# Interface mutations in a nanobody designed against a BrnT family toxin

The target is a BrnT family toxin from Chromatiaceae.

Target sequence: MDFEWDETKRQANWRKHGVDFADAVEVFYDDLSCSMPDPDHHAEQRFLITGTDAFGRVLLVVYAQPDHQTIRLISARPATPAERRHYEQG

Starting nanobody, numbered sequentially along the chain: EVQLVESGGGLVQPGGSLRLSCAASGFPISDSRMSWVRQAPGKGLEWIGRIHRNGKARYNPSLKSLVTISRDNSKNTLYLQMNSLRAEDTATYYCARLDVDVEENRARIMDYWGQGTTVTVSS

Structure prediction before any mutation:
């Protein structure tokens, strides 16, 4: 599984949310993660995943999967208290 | 060269406790996410828990009352403390390193595994 992102979006995400995409990729290797389709309409189908990053923070990550072996990170932010409680309930 | 060597396995009675060690070389253990995973005979892999770079651990919910993961950065060693052991805890126990290789606007994740140490819980 390969991960990619737009470098401008990585920098904007860090400034807005304090989350580096490089740390957020570990969310996809969290055995406790939960993923679902993003209900918002986009030209490319997006997905939401909740899981822990390199530092153990629970994040919500928005991503696309342009092919079977590639994940593109679009945004990553700390989970809200409600999202974190849902993740921790399993 | 990255190496992970587990030790501390053996025969233990039900209800007993055991501490496993994972000696790491080729990288500082504090720079990576480290995990413990086990495989009972004839079963698939079961994730036990992980310790993040900041030293905080998270556990498989079914095991979290029985296990504790810690590390000693000065010895570059990861530990798994197991308590109240049962026959179903009989398994080979592995430590693993998750390494994220970032190059420009891409990342690839690499797993490194030890050879395992065997724990047998039997009276």
């Amino acid at each position: 599984m390969d991960f990619e992102w737009d470098e401008t979006k990585r920098q904007a995400n860090w400034r807005k949310h304090g989350v580096d995409f490089a740390d957020a990729v570990e969310v996809f290797y969290d055995d406790l993660s939960c993923s679902m389709p993003d209900p918002d309409h986009h030209a490319e189908q997006r997905f939401l995943i909740t899981g822990t990053d390199a530092f153990g923070r629970v994040l919500l990550v928005v991503y696309a999967q342009p092919d079977h072996q590639t994940i593109r990170l679009i945004s990553a932010r700390p989970a809200t208290p409600a999202e974190r409680r849902h993740y921790e309930q399993g | 060269e990255v190496q992970l060597v587990e030790s501390g396995g053996g025969l233990v009675q039900p209800g007993g406790s055991l501490r496993l060690s994972c000696a790491a070389s080729g990288f500082p253990i504090s720079d990576s996410r480290m995990s413990w995973v086990r495989q009972a005979p004839g079963k698939g892999l079961e994730w036990i828990g992980r310790i993040h770079r900041n030293g905080k651990a998270r556990y498989n919910p079914s095991l979290k009352s029985l296990v504790t993961i810690s590390r000693d950065n000065s010895k570059n060693t990861l530990y798994l403390q197991m308590n109240s052991l049962r026959a179903e805890d009989t398994a080979t126990y592995y430590c693993a390193r998750l390494d994220v290789d970032v190059e420009e606007n891409r990342a690839r994740i690499m797993d490194y595994w030890g050879q395992g140490t065997t724990v047998t819980v039997s009276s």

All structures and binding outcomes described here are computational predictions, and none has been measured.

## CDR3 and CDR1 around target Tyr29

Versus the starting design, I109P is predicted to bind far worse. Ile109, in the binder's CDR3, rests against target Phe3, Val25 and Tyr29, whereas the proline variant cannot be placed reliably on the target. Proline probably covers less of this hydrophobic patch and may distort the loop backbone.

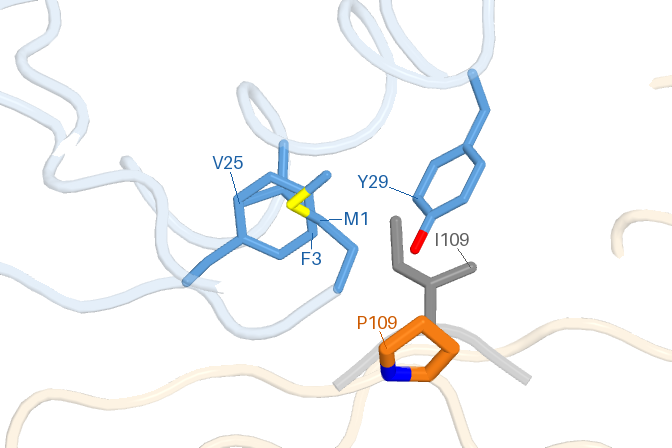
I109P is shown with target Met1, Phe3, Val25 and Tyr29, with the old side chain gray, the new one orange and target residues blue. Each close-up shows one of several predicted models, with close polar atoms joined by dashes; the discussion ignores those that don't recur across predictions.

The predicted outcome of L98I+I109L for engagement of the target is a loss. Both CDR3 positions keep target Tyr29, but position 98 loses Glu26 and position 109 loses Phe3 and Val25. Binder Arg53 also gives up its salt bridge to target Asp23. Both mutations conserve size and hydrophobicity, so shape appears to matter, although neither can be blamed individually.

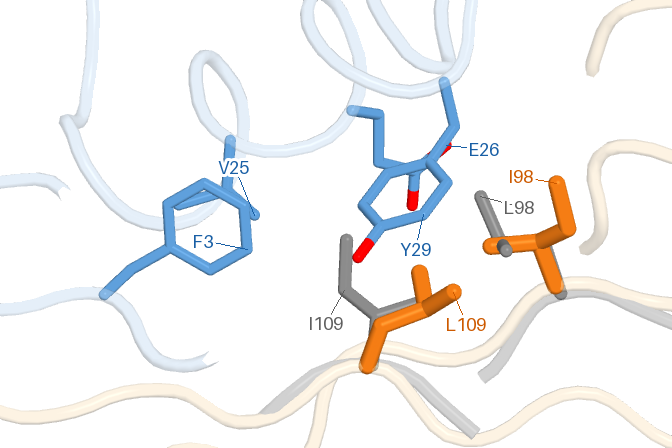
L98I+I109L is shown with target Phe3, Val25, Glu26 and Tyr29.

M110T is predicted to stabilize the complex. Neither methionine nor the smaller, polar threonine makes a persistent target contact from this CDR3 position, so the contacts do not explain the gain. This variant becomes the working design.

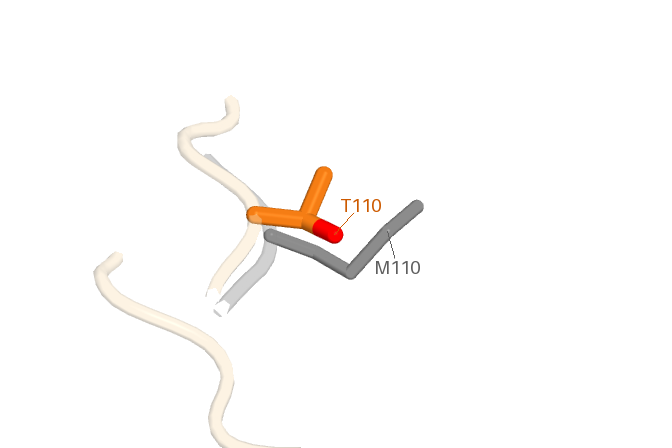
M110T is shown with no target residue near enough to draw.

Variant R33L behaves in the model as a severely compromised binder. In CDR1, Arg33 lies against target Tyr29 and hydrogen-bonds to its backbone, while leucine only grazes Glu26. Binder Arg50 also trades its hydrogen bonds to target Thr52 and Tyr87 for the Tyr29 backbone. Arginine's reach and hydrogen-bonding tip both seem useful here.

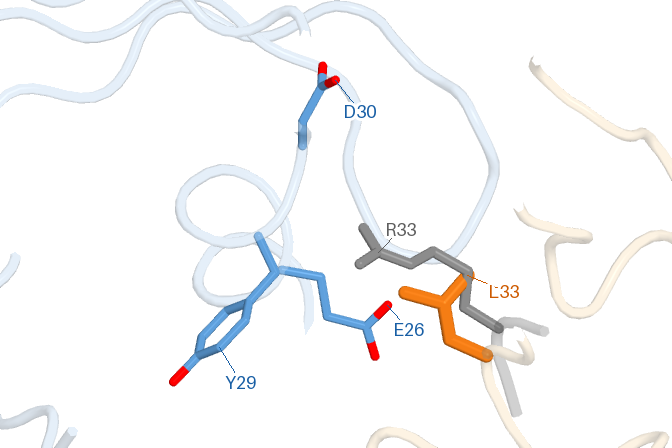
R33L is shown with target Glu26, Tyr29 and Asp30.

## The loops facing the target's N-terminal region and Phe55

Versus the working design, N54L+A107F is predicted to bind far worse. In CDR2, Asn54 contacts target Phe55 and hydrogen-bonds to its backbone, a bond that a leucine side chain cannot make. In CDR3, Ala107 pairs backbone to backbone with target Phe3 and sits against Trp5. The variant has no dependable binding geometry, and either mutation could be responsible.

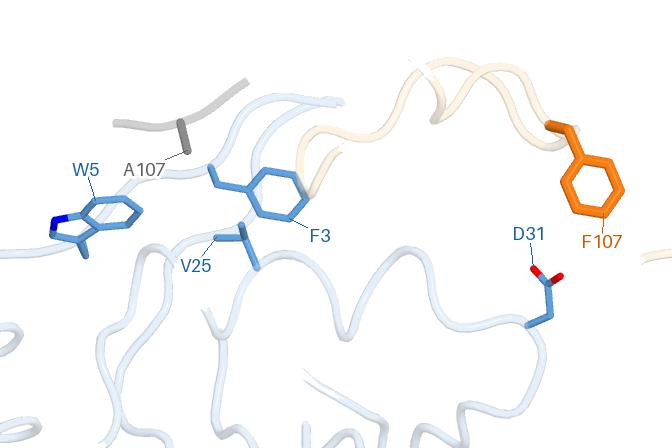
A107F is shown with target Phe3, Trp5, Val25 and Asp31, with the variant laid onto the earlier design's pose.

For A107Y alone, the computed outcome is a large loss of engagement. The model no longer settles on an arrangement of the complex. Alanine's methyl group fits beside target Trp5, and an aromatic ring there plausibly prevents the close approach needed for backbone pairing with Phe3.

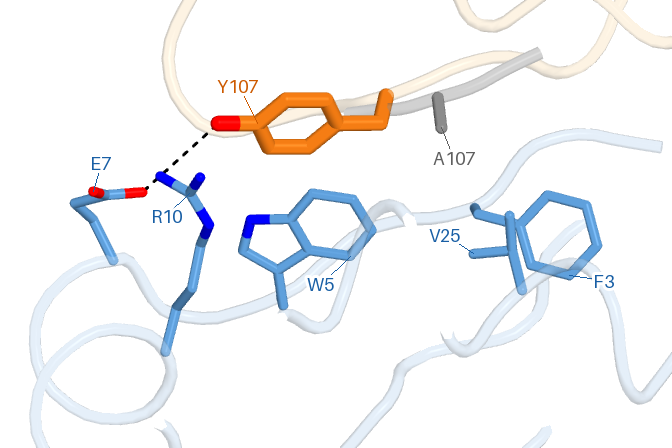
A107Y is shown with target Phe3, Trp5, Glu7, Arg10 and Val25.

A107V is expected to destabilize the complex severely. Valine is far smaller than tyrosine, yet again no reliable pose preserves alanine's contacts with target Phe3 and Trp5. This suggests that even a modest increase in bulk is too much.

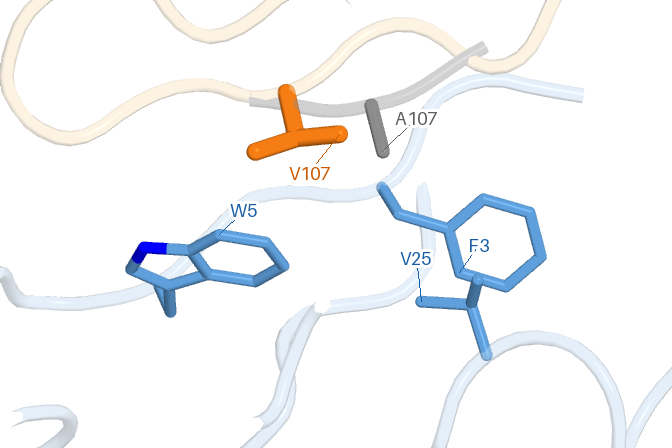
A107V is shown with target Phe3, Trp5 and Val25.

Variant E104L is modelled as a binder roughly equivalent to the working design. Glu104 in CDR3 only brushes target Trp5, Glu7 and Arg10, while leucine settles against Glu7. A nonpolar side chain probably gains little on this charged edge, and the mutation is not kept.

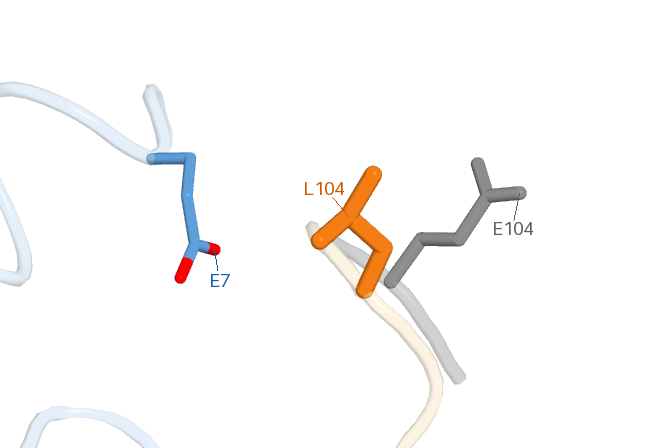
E104L is shown with target Glu7.

## The central interface and its CDR2 flank

Compared with the working design, L98D is predicted to bind much more weakly. Leu98 in CDR3 lies against target Glu26 and Tyr29, and with aspartate the binder's placement becomes uncertain. The likely costs are lost nonpolar packing and a negative charge beside target Glu26.

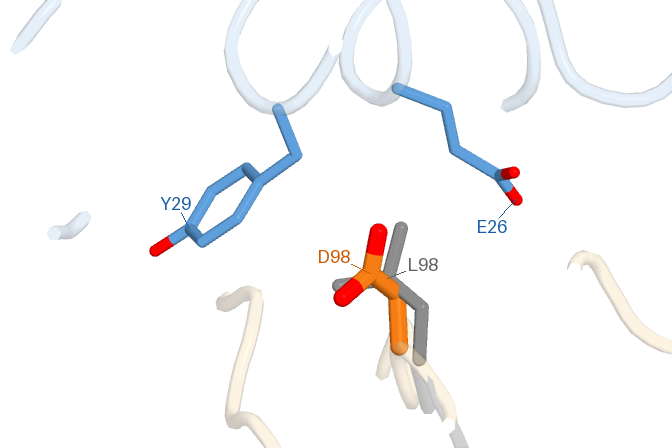
L98D is shown with target Glu26 and Tyr29.

The predicted outcome of R58Q is essentially no change in engagement. Arg58 in CDR2 touches target Thr52, hydrogen-bonds to the Gly56 backbone and forms a salt bridge with Glu88. Glutamine instead hydrogen-bonds to target Thr52 and Tyr87, while binder Arg50 loses its bond to Tyr87 and gains a salt bridge with target Asp31. These exchanges appear to balance, and the mutation is not kept.

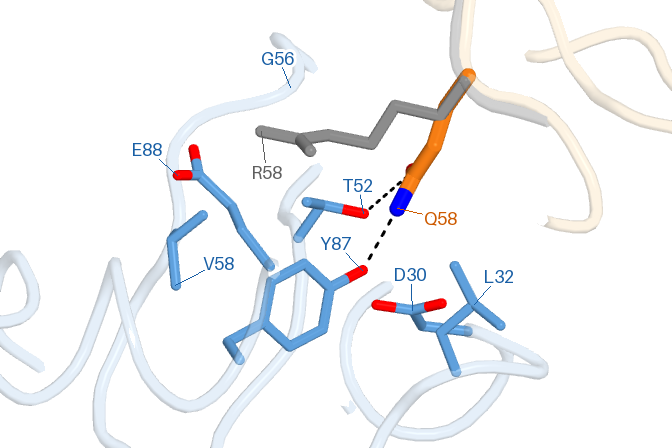
R58Q is shown with target Asp30, Leu32, Thr52, Gly56, Val58, Tyr87 and Glu88.

R58Y is computed to stabilize the complex. Tyrosine gives up the salt bridge to target Glu88 but retains the Thr52 contact and the Gly56 backbone bond, and adds packing against Gly56 and Tyr87. Binder His52 also gains a hydrogen bond to the target's Gly56 backbone. A broad ring with a polar tip seems to suit this surface better than a flexible charged chain. R58Y joins M110T in the working design.

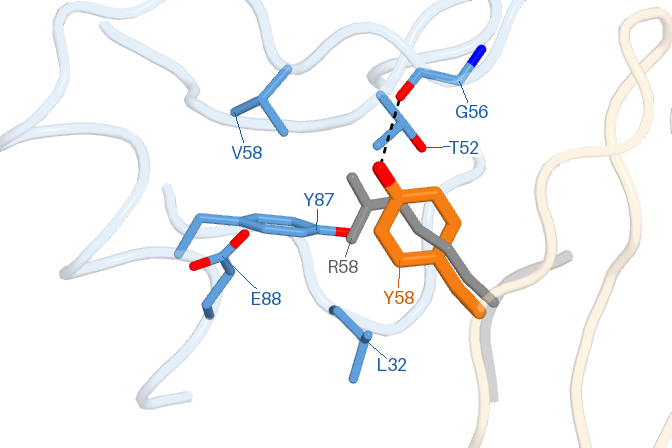
R58Y is shown with target Leu32, Thr52, Gly56, Val58, Tyr87 and Glu88.

Variant A107I behaves in the prediction as a greatly weakened binder. Where alanine meets target Phe3 and Trp5, isoleucine yields no trustworthy complex. Branched and aromatic replacements thus fare alike, which points to a lack of room.

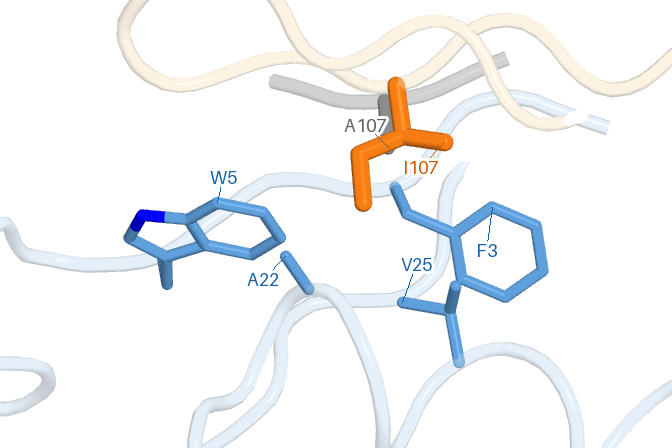
A107I is shown with target Phe3, Trp5, Ala22 and Val25.

Versus the working design, R50T+I109M is predicted to bind worse. In CDR2, the short threonine loses Arg50's salt bridge to target Asp30 and its hydrogen bonds to Thr52 and Tyr87. Binder Met109 keeps isoleucine's target partners, Phe3, Val25 and Tyr29, and adds Glu26. The lost polar network is a plausible cause, but the mutations are not tested separately and other contacts also shift.

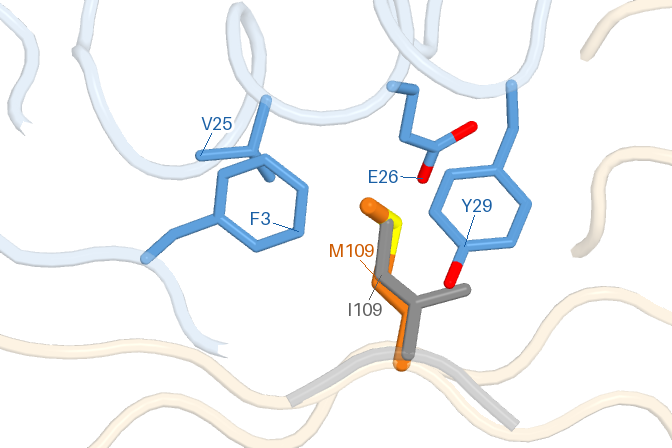
I109M is shown with target Phe3, Val25, Glu26 and Tyr29.

## The rim of the interface

The computed outcome of D99V+E104G for engagement is an improvement. In CDR3, position 99 has no lasting target contact before or after, and position 104 still only skims target Trp5, Glu7 and Arg10. Elsewhere, binder Lys56 gains a salt bridge with target Glu88. Removing negative charges near an acidic site may help, as may altered loop flexibility, but neither mutation can be credited alone. Both enter the working design.

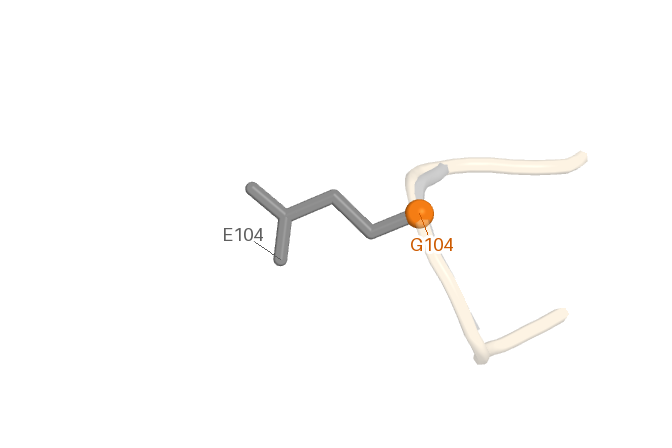
E104G is shown with no target residue near enough to draw.

E103T is predicted to leave the stability of the complex about the same. Neither glutamate nor threonine engages the target consistently from this CDR3 position, and binder Lys56 loses its salt bridge to target Glu88. Removing an acidic residue is apparently not always useful, and Glu103 stays.

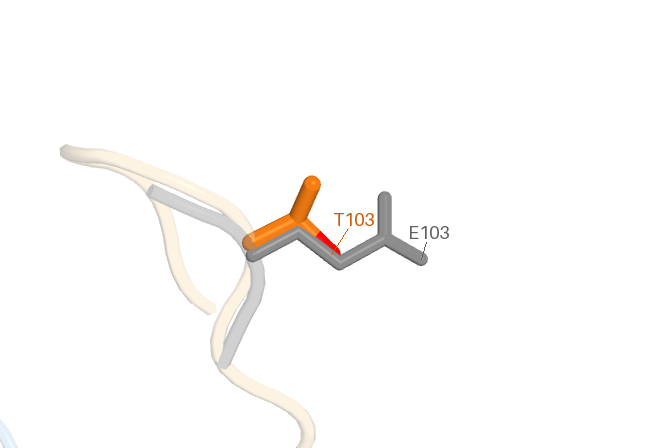
E103T is shown with no target residue near enough to draw.

Variant S32H behaves in the model much like the working design. Serine and the larger histidine both lack a stable target contact at this CDR1 position. A new contact between binder Arg106 and target Glu4 brings no evident benefit, and Ser32 stays.

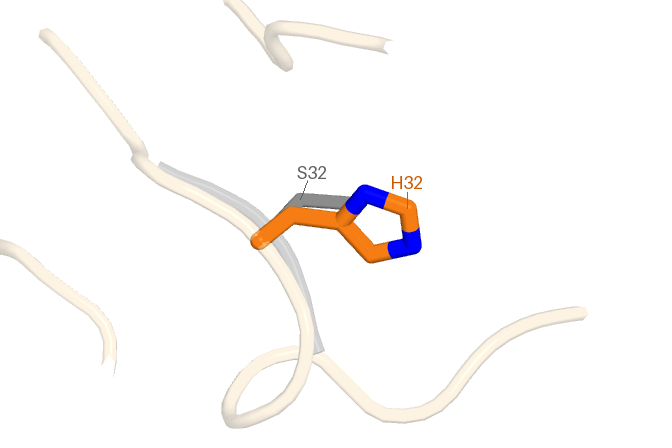
S32H is shown with no target residue near enough to draw.

## The surfaces around target Thr52 and Glu26

Relative to the working design, Y58N is expected to bind worse. Binder Tyr58 now lies against target Leu32, Thr52 and Tyr87 and bonds to the Gly56 backbone, whereas asparagine scarcely reaches Thr52. Binder Arg50 and Lys56 also lose their links to target Tyr87 and Glu88, respectively. Asparagine is probably too short for a gap that arginine, glutamine and tyrosine all span.

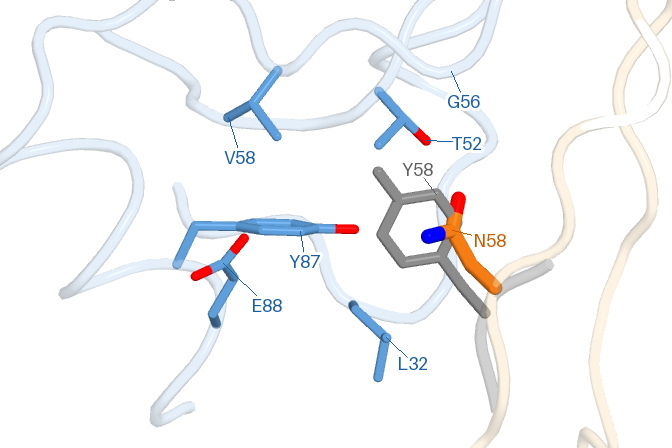
Y58N is shown with target Leu32, Thr52, Gly56, Val58, Tyr87 and Glu88.

The predicted outcome of L98D, repeated in the current working design, is a large loss of engagement. This time the complex can be modelled, and aspartate makes only marginal contact with target Glu26 and Tyr29, where leucine packs. Binder His52 and Tyr58 also lose their bonds to the target's Gly56 backbone. An acid again appears poorly matched to this site.

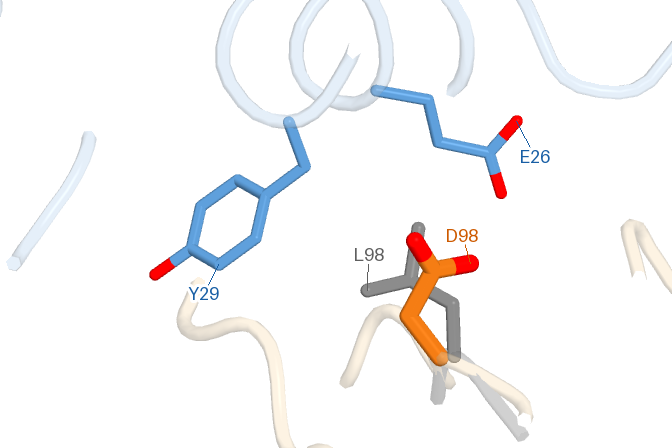
L98D is shown with target Glu26 and Tyr29.

## The whole interface

The best design carries R58Y+D99V+E104G+M110T. It is predicted to bind far better than the starting nanobody, and its interface is modelled with confidence.

Final sequence: EVQLVESGGGLVQPGGSLRLSCAASGFPISDSRMSWVRQAPGKGLEWIGRIHRNGKAYYNPSLKSLVTISRDNSKNTLYLQMNSLRAEDTATYYCARLVVDVEGNRARITDYWGQGTTVTVSS

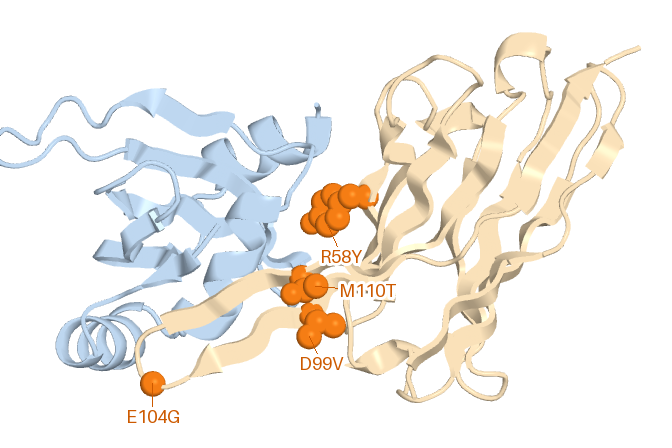
The final complex is shown with the target pale blue, the binder pale orange and the side chains that differ from the start as orange spheres.

The predictions favor a CDR3 that fits the target closely. Binder Leu98 and Ile109 supply nonpolar side chains for the surface formed by target Phe3, Val25, Glu26 and Tyr29, and a small Ala107 permits backbone pairing with target Phe3 beside Trp5. In the other loops, they favor long hydrogen-bond donors, with Arg33 at target Tyr29 and probably Arg50 at target Asp30, together with an aromatic Tyr58 against target Leu32, Thr52 and Tyr87. They also favor Thr110 and the pair Val99 and Gly104, although these binder residues make little direct contact.

The same predictions argue against enlarging binder position 107 and against proline at 109, aspartate at 98, leucine at 33 or a short side chain at 58. Even swapping leucine and isoleucine at 98 and 109 together is disfavored, so this target appears to need matching shape as well as matching chemistry.